Single changes in a nanobody against a thioredoxin-like protein

The target is a thioredoxin-like fold domain-containing protein from Alphaproteobacteria.

Target sequence: MNELKLIAIITVMTVGGMSKAFADQMVFVHSPGCMYCQMWREEILPIYHKTAEGKRLPLREVNLDKGMPDDLKDLAYPSFTPTFIIVDSENHEVGRILGYNPEFFWGFVQKFIRKIDPKFES

Starting nanobody, numbered sequentially along the chain: EVKLVESGGGLVQPGGSLRLSCAASGFTSSIVYMGWYRQTPGKQRDLVADILGEDDTDYGDSVKGRFTISRDNTKNTVYLQMNSLKPEDTAVYYCAAIDGANLNTGYWGQGTQVTVSS

Every structure and binding outcome here comes from computation, and none has been measured.

Does D58N, which alters a binder CDR2 aspartate resting against the target's K111, weaken predicted binding? Yes, it does. N58 still touches K111, but the binder's L52 no longer does. Losing a negative charge beside a lysine may be the cost, and the starting sequence remains the working design.

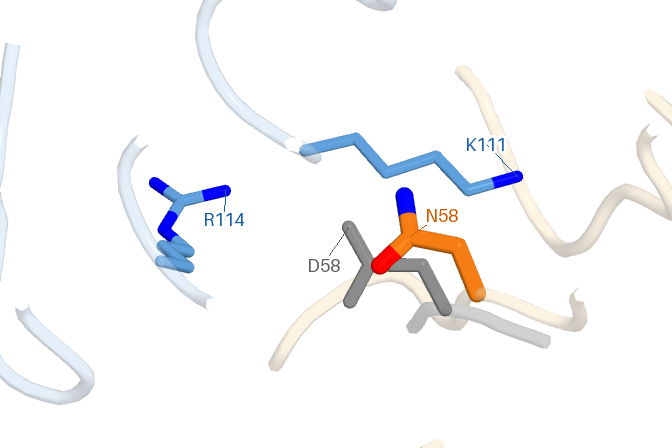
D58N beside target K111 and R114, with the old side chain gray, the new one orange and target residues blue. Here and below, any dashes link polar atoms that lie close in one sampled model; only those that persist from model to model count as bonds in the text.

In CDR3, the binder's L103 touches the target's L98. Should L103P go into an affinity-maturation round? Yes; it is predicted to boost binding greatly. P103 keeps the L98 contact and also meets the target's F80 and G99. The compact ring probably fits this patch more closely, and proline may also steady the loop. L103P joins the working design.

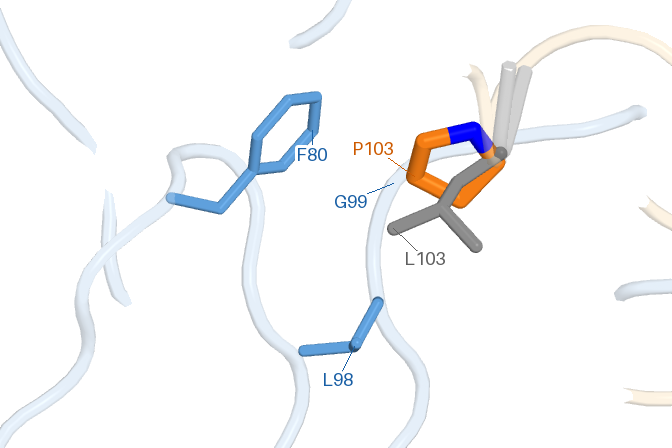
L103P with target F80, L98 and G99.

The binder's Y33, in CDR1, lies against the target's F104 and F108. Would Y33R be expected to raise or lower binding relative to the working design? Lower it sharply, most likely. The variant has no reliable modelled placement, so its contacts are unknown, but a charged group is plausibly a poor partner for two nonpolar rings.

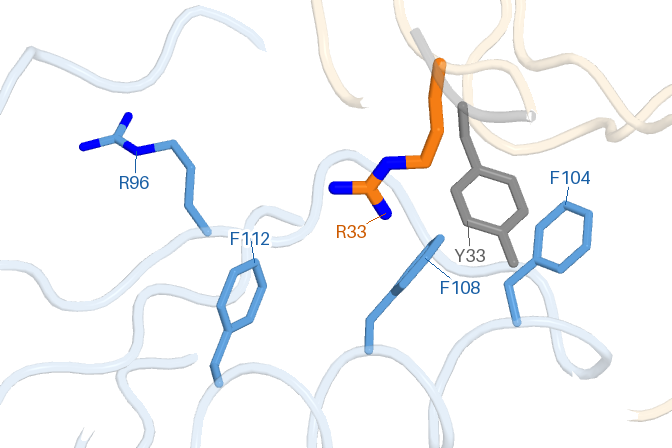
Y33R with target R96, F104, F108 and F112.

D56 in CDR2 forms salt bridges with the target's K111 and K115, and also meets K111 through packing and a backbone hydrogen bond. If you ordered the D56K variant, should you expect better or worse binding? Much worse. K56 finds no lasting partner, and the target's K111 loses the binder's L52 while picking up D58. The likely problem is repulsion between the new lysine and those on the target.

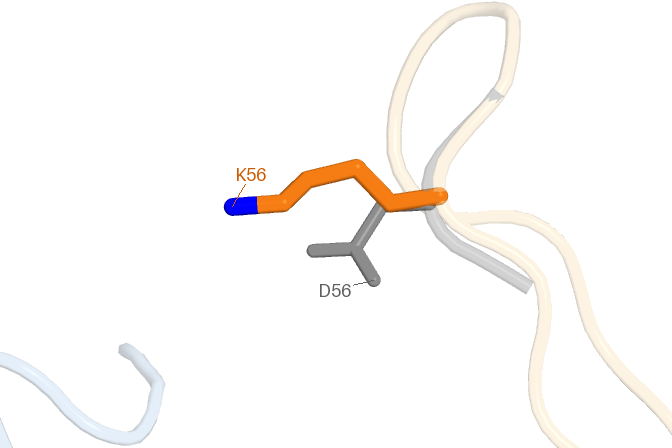
D56K, with the old binder laid onto the new pose and no target residue near enough to draw.

Does Y33Q, replacing the CDR1 tyrosine that contacts target F104 and F108, weaken predicted binding? Yes, by a wide margin. Q33 reaches only F108. Glutamine is uncharged, but its polar amide probably makes a poor cover for the phenylalanine pair.

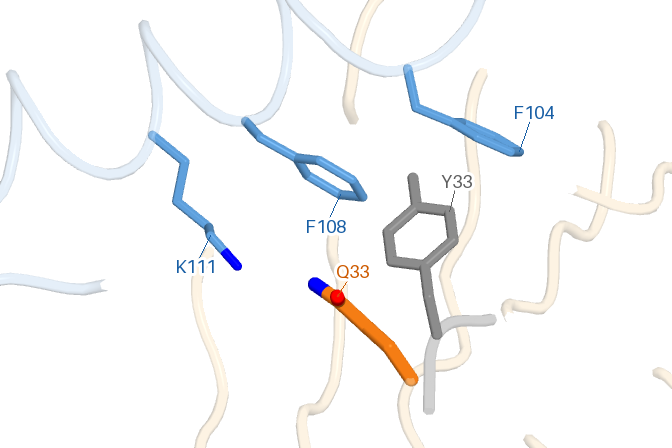
Y33Q with target F104, F108 and K111.

In the working design, CDR2's D58 now forms a salt bridge with the target's R114. Does D58L belong in an affinity-maturation round? No; it is predicted to undermine binding. L58 leans on target K111 and gives up the salt bridge. Both a polar and a nonpolar replacement have fallen short, which suggests that the charge itself is useful.

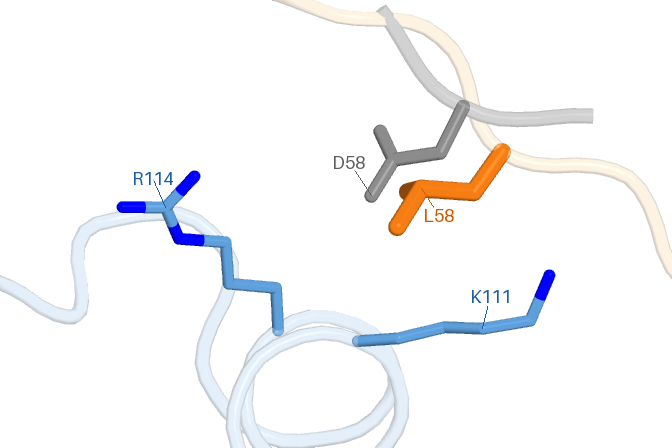
D58L with target K111 and R114.

The binder's P103 sits against target F80, L98 and G99. Would P103F be expected to raise or lower binding? Lower it, and by a lot. F103 retains only the L98 contact, just as the original leucine did. This CDR3 site seems to reward proline's shape or backbone constraint more than hydrophobic bulk.

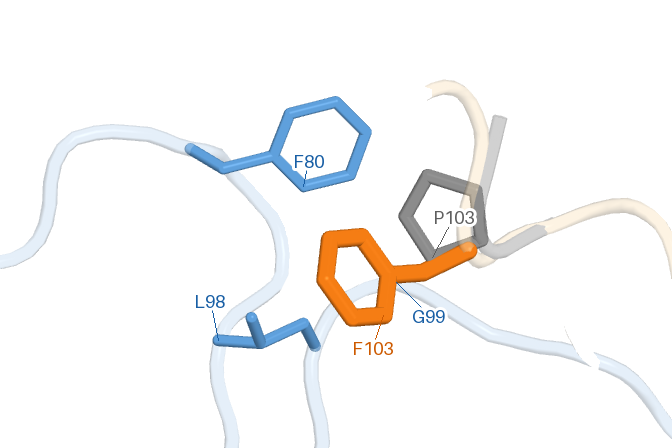
P103F with target F80, L98 and G99.

L52 in CDR2 rests on K111 and F112 in a target helix. For someone weighing an order, is the L52I variant predicted to bind better or worse? Neither; it is about the same. I52 adds target F108 to those contacts, and the binder's D58 gains a salt bridge to K111, but D56 loses its backbone hydrogen bond to that lysine. The gains and loss may cancel, and the working design keeps leucine.

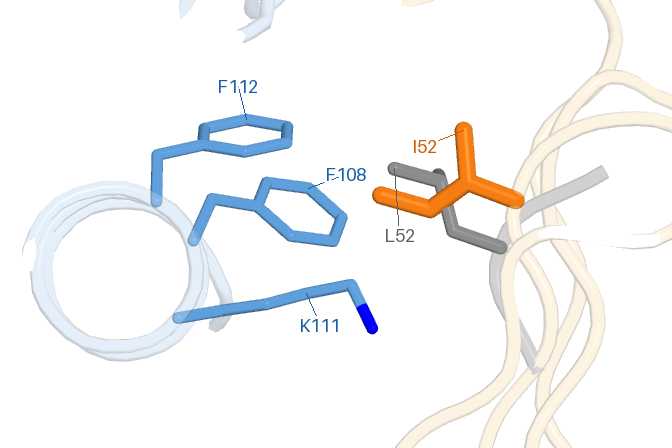
L52I with target F108, K111 and F112.

Does L52T, at the same contact with target K111 and F112, weaken modelled binding? Yes, it does. T52 hydrogen-bonds to K111, and the binder's D58 settles against that lysine, but the leucine's packing is gone. A hydrogen bond apparently cannot repay the loss of nonpolar contact with a phenylalanine and a lysine's hydrocarbon stem.

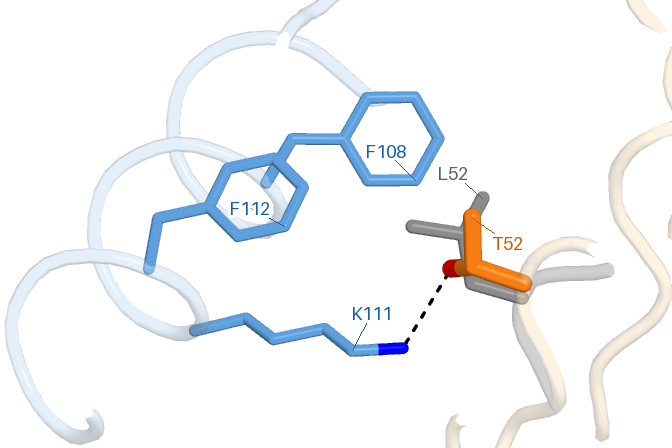
L52T with target F108, K111 and F112.

Should Y33E, which puts an acid where the CDR1 tyrosine meets target F104 and F108, go forward for affinity maturation? No; it is predicted to undermine binding severely. No dependable bound arrangement emerges to inspect. Burying a carboxylate against phenylalanines would be costly, and neither sign of charge appears welcome here.

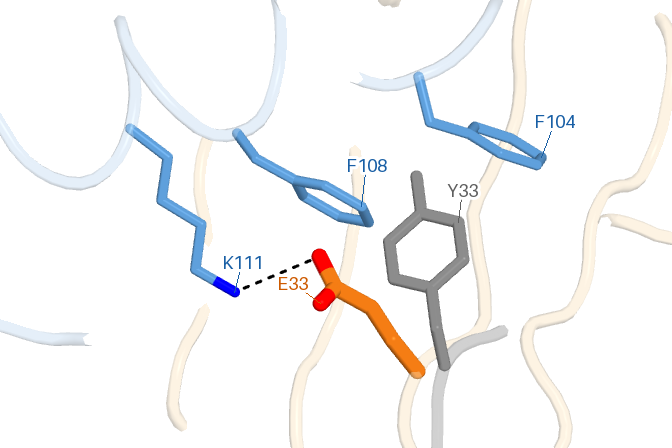
Y33E with target F104, F108 and K111.

The binder's D50, in CDR2, makes a salt bridge with the target's K111. Is D50Y expected to raise or lower binding? Lower it substantially. Y50 lies against K111 and hydrogen-bonds to the backbone of target G107, but the salt bridge disappears, as does the backbone hydrogen bond from binder D56 to K111. Besides removing a charge, the large ring probably disturbs the arrangement around this lysine.

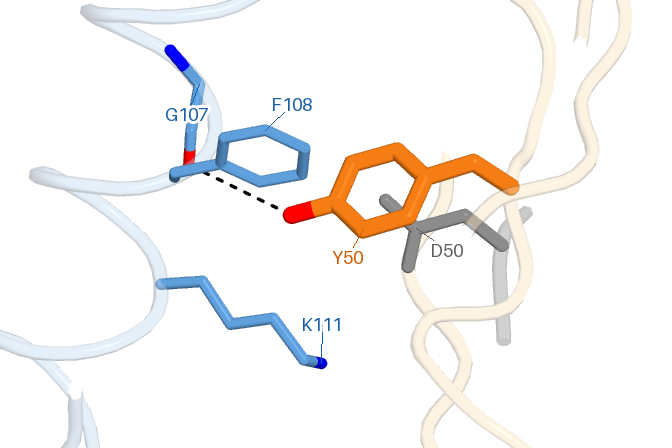
D50Y with target G107, F108 and K111.

D56Q replaces the CDR2 aspartate that pairs with target K111 and K115. If this variant were ordered, would it be expected to bind better or worse? Worse; predicted binding drops. Q56 makes just a hydrogen bond to K115. The penalty is milder than with lysine, fitting a site that prefers negative to neutral and neutral to positive.

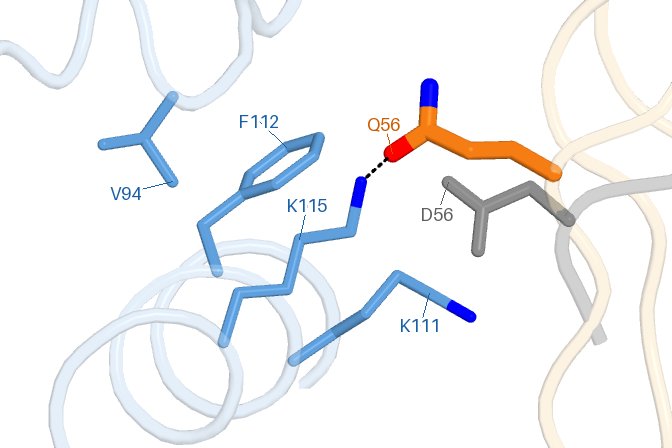
D56Q with target V94, K111, F112 and K115.

I98 in CDR3 shares the target's F104 and F108 with the binder's Y33. Does I98D weaken predicted binding? Yes, drastically. The binder's position becomes too uncertain to assign contacts. Aspartate presumably strips away hydrophobic cover while bringing a charge that the phenylalanines cannot satisfy.

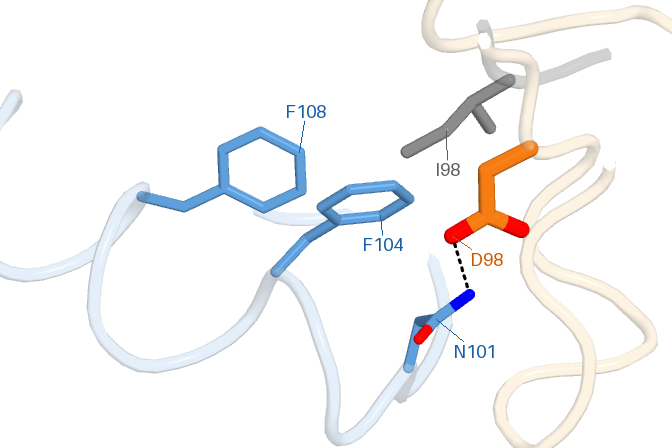
I98D with target N101, F104 and F108.

Is I98V, which shortens that same side chain against target F104 and F108, one to include in affinity maturation? No; computed binding falls. V98 still touches F104 but no longer F108. Valine is only one carbon smaller, so reach seems to matter here along with nonpolar character.

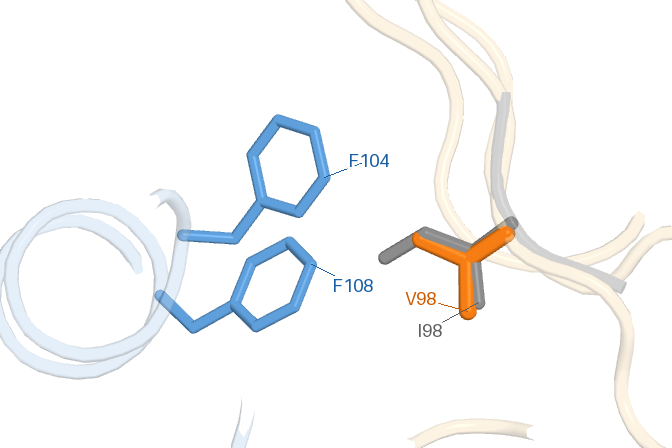
I98V with target F104 and F108.

The binder's G106, in CDR3, only grazes target N101 and F104. Relative to the working design, would G106Y raise or lower predicted binding? Lower it considerably. Y106 makes fuller contact with both, but the binder's N104 loses a backbone hydrogen bond to target N101. Glycine's small size or flexibility may be what lets the loop sit properly.

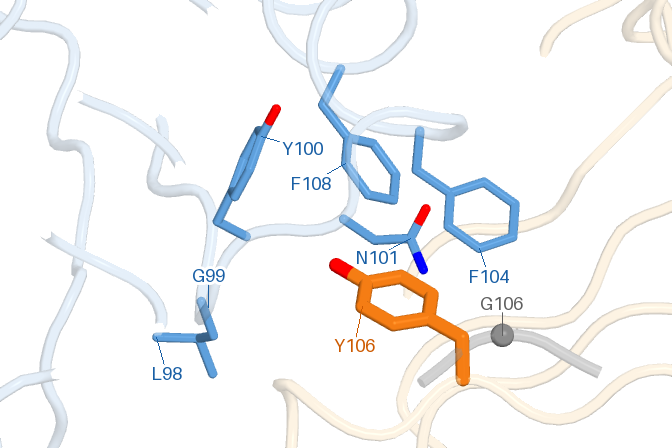
G106Y with target L98, G99, Y100, N101, F104 and F108.

Next door in CDR3, T105 just brushes the target's N101. Suppose you are considering ordering T105I: does it bind better or worse in the prediction? Better; modelled binding improves. I105 lightly touches target Y36 as well as N101. Extra nonpolar surface near the tyrosine may help, though such faint contacts do not really explain the gain. T105I joins L103P in the working design.

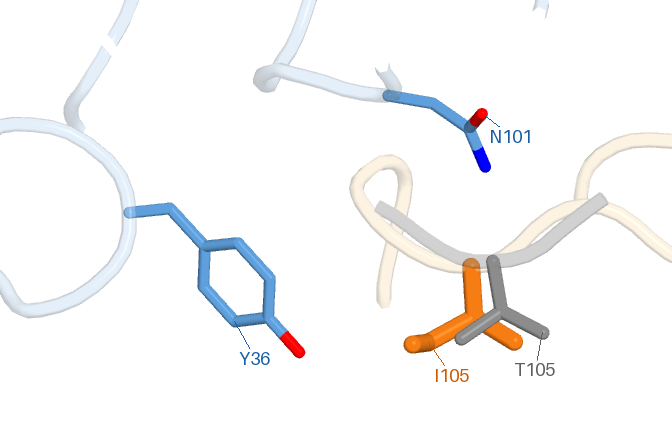
T105I with target Y36 and N101.

Does Y33W, giving CDR1 a larger ring where it meets target F104 and F108, weaken predicted binding? Yes, markedly. W33 holds on to F108 but loses F104. Being aromatic is evidently not enough, and the wider indole may be unable to settle against both partners.

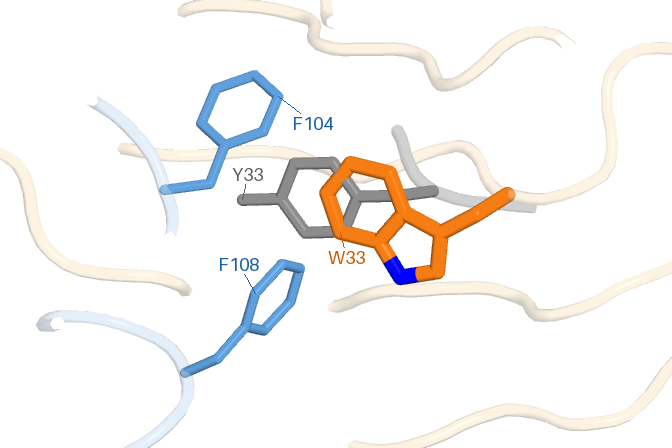
Y33W with target F104 and F108.

The binder's D99, in CDR3, has no consistent contact with the target. Should D99S go into an affinity-maturation round? It is optional; predicted binding is essentially unaffected. S99 finds no regular partner either, which probably explains why this acid is dispensable. The working design keeps D99.

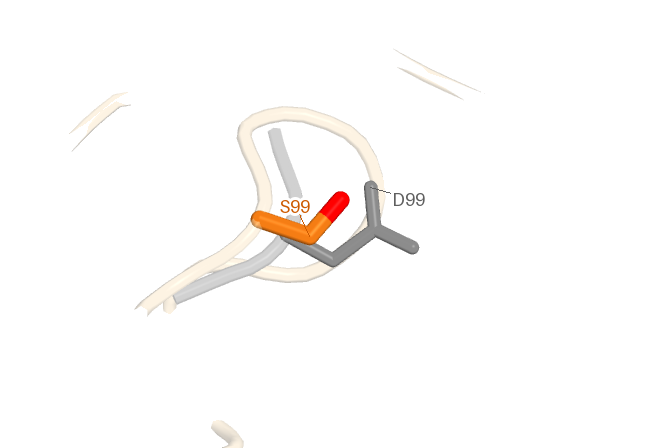
D99S, with no target residue near enough to draw.

Would Y33M, exchanging the CDR1 ring on target F104 and F108 for a flexible chain, be expected to raise or lower binding? Neither; it would likely leave binding about the same. M33 touches both phenylalanines, and the binder's L52 gains contact with F108. This suggests that the position needs a nonpolar surface that fits both rings, whether aromatic or not. The working design keeps Y33.

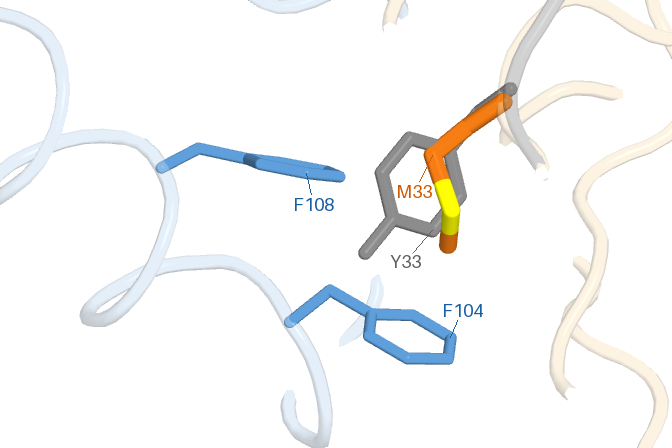
Y33M with target F104 and F108.

The best design overall carries L103P/T105I. It is predicted to bind far better than the starting nanobody, and its interface is modelled with confidence.

Final sequence: EVKLVESGGGLVQPGGSLRLSCAASGFTSSIVYMGWYRQTPGKQRDLVADILGEDDTDYGDSVKGRFTISRDNTKNTVYLQMNSLKPEDTAVYYCAAIDGANPNIGYWGQGTQVTVSS

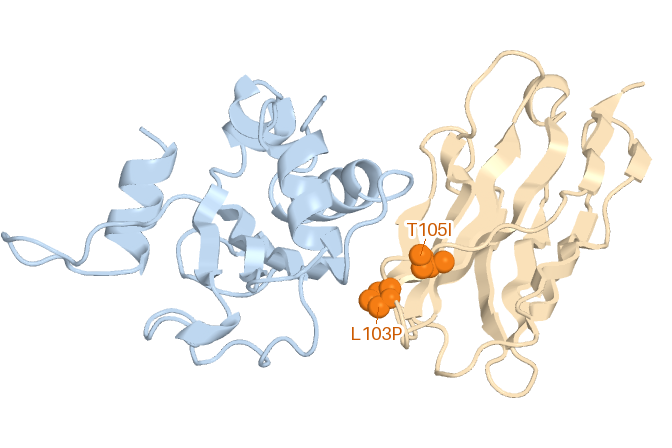
The whole final complex, with the target pale blue, the binder pale orange and the side chains that differ from the start as orange spheres.

The predictions favor a binder that covers the target's F104 and F108 with well-fitted, largely nonpolar side chains: tyrosine or methionine at binder position 33 and isoleucine at 98. The binder's Y37, A96 and W108 also contact F104, though no trial varies them. Around the target's K111, R114 and K115, the preference is for aspartates at binder positions 50, 56 and 58, with leucine or isoleucine at 52 to meet target K111 and F112.

In CDR3, the predictions favor proline at 103 against target F80, L98 and G99, isoleucine at 105 and glycine at 106. These flank the binder's N104, which hydrogen-bonds to target Y100 and N101. The things to avoid in the binder are charge, glutamine or tryptophan at 33, shorter or polar side chains at 52 and 98, loss of the CDR2 acids, and bulky aromatic rings at 103 or 106.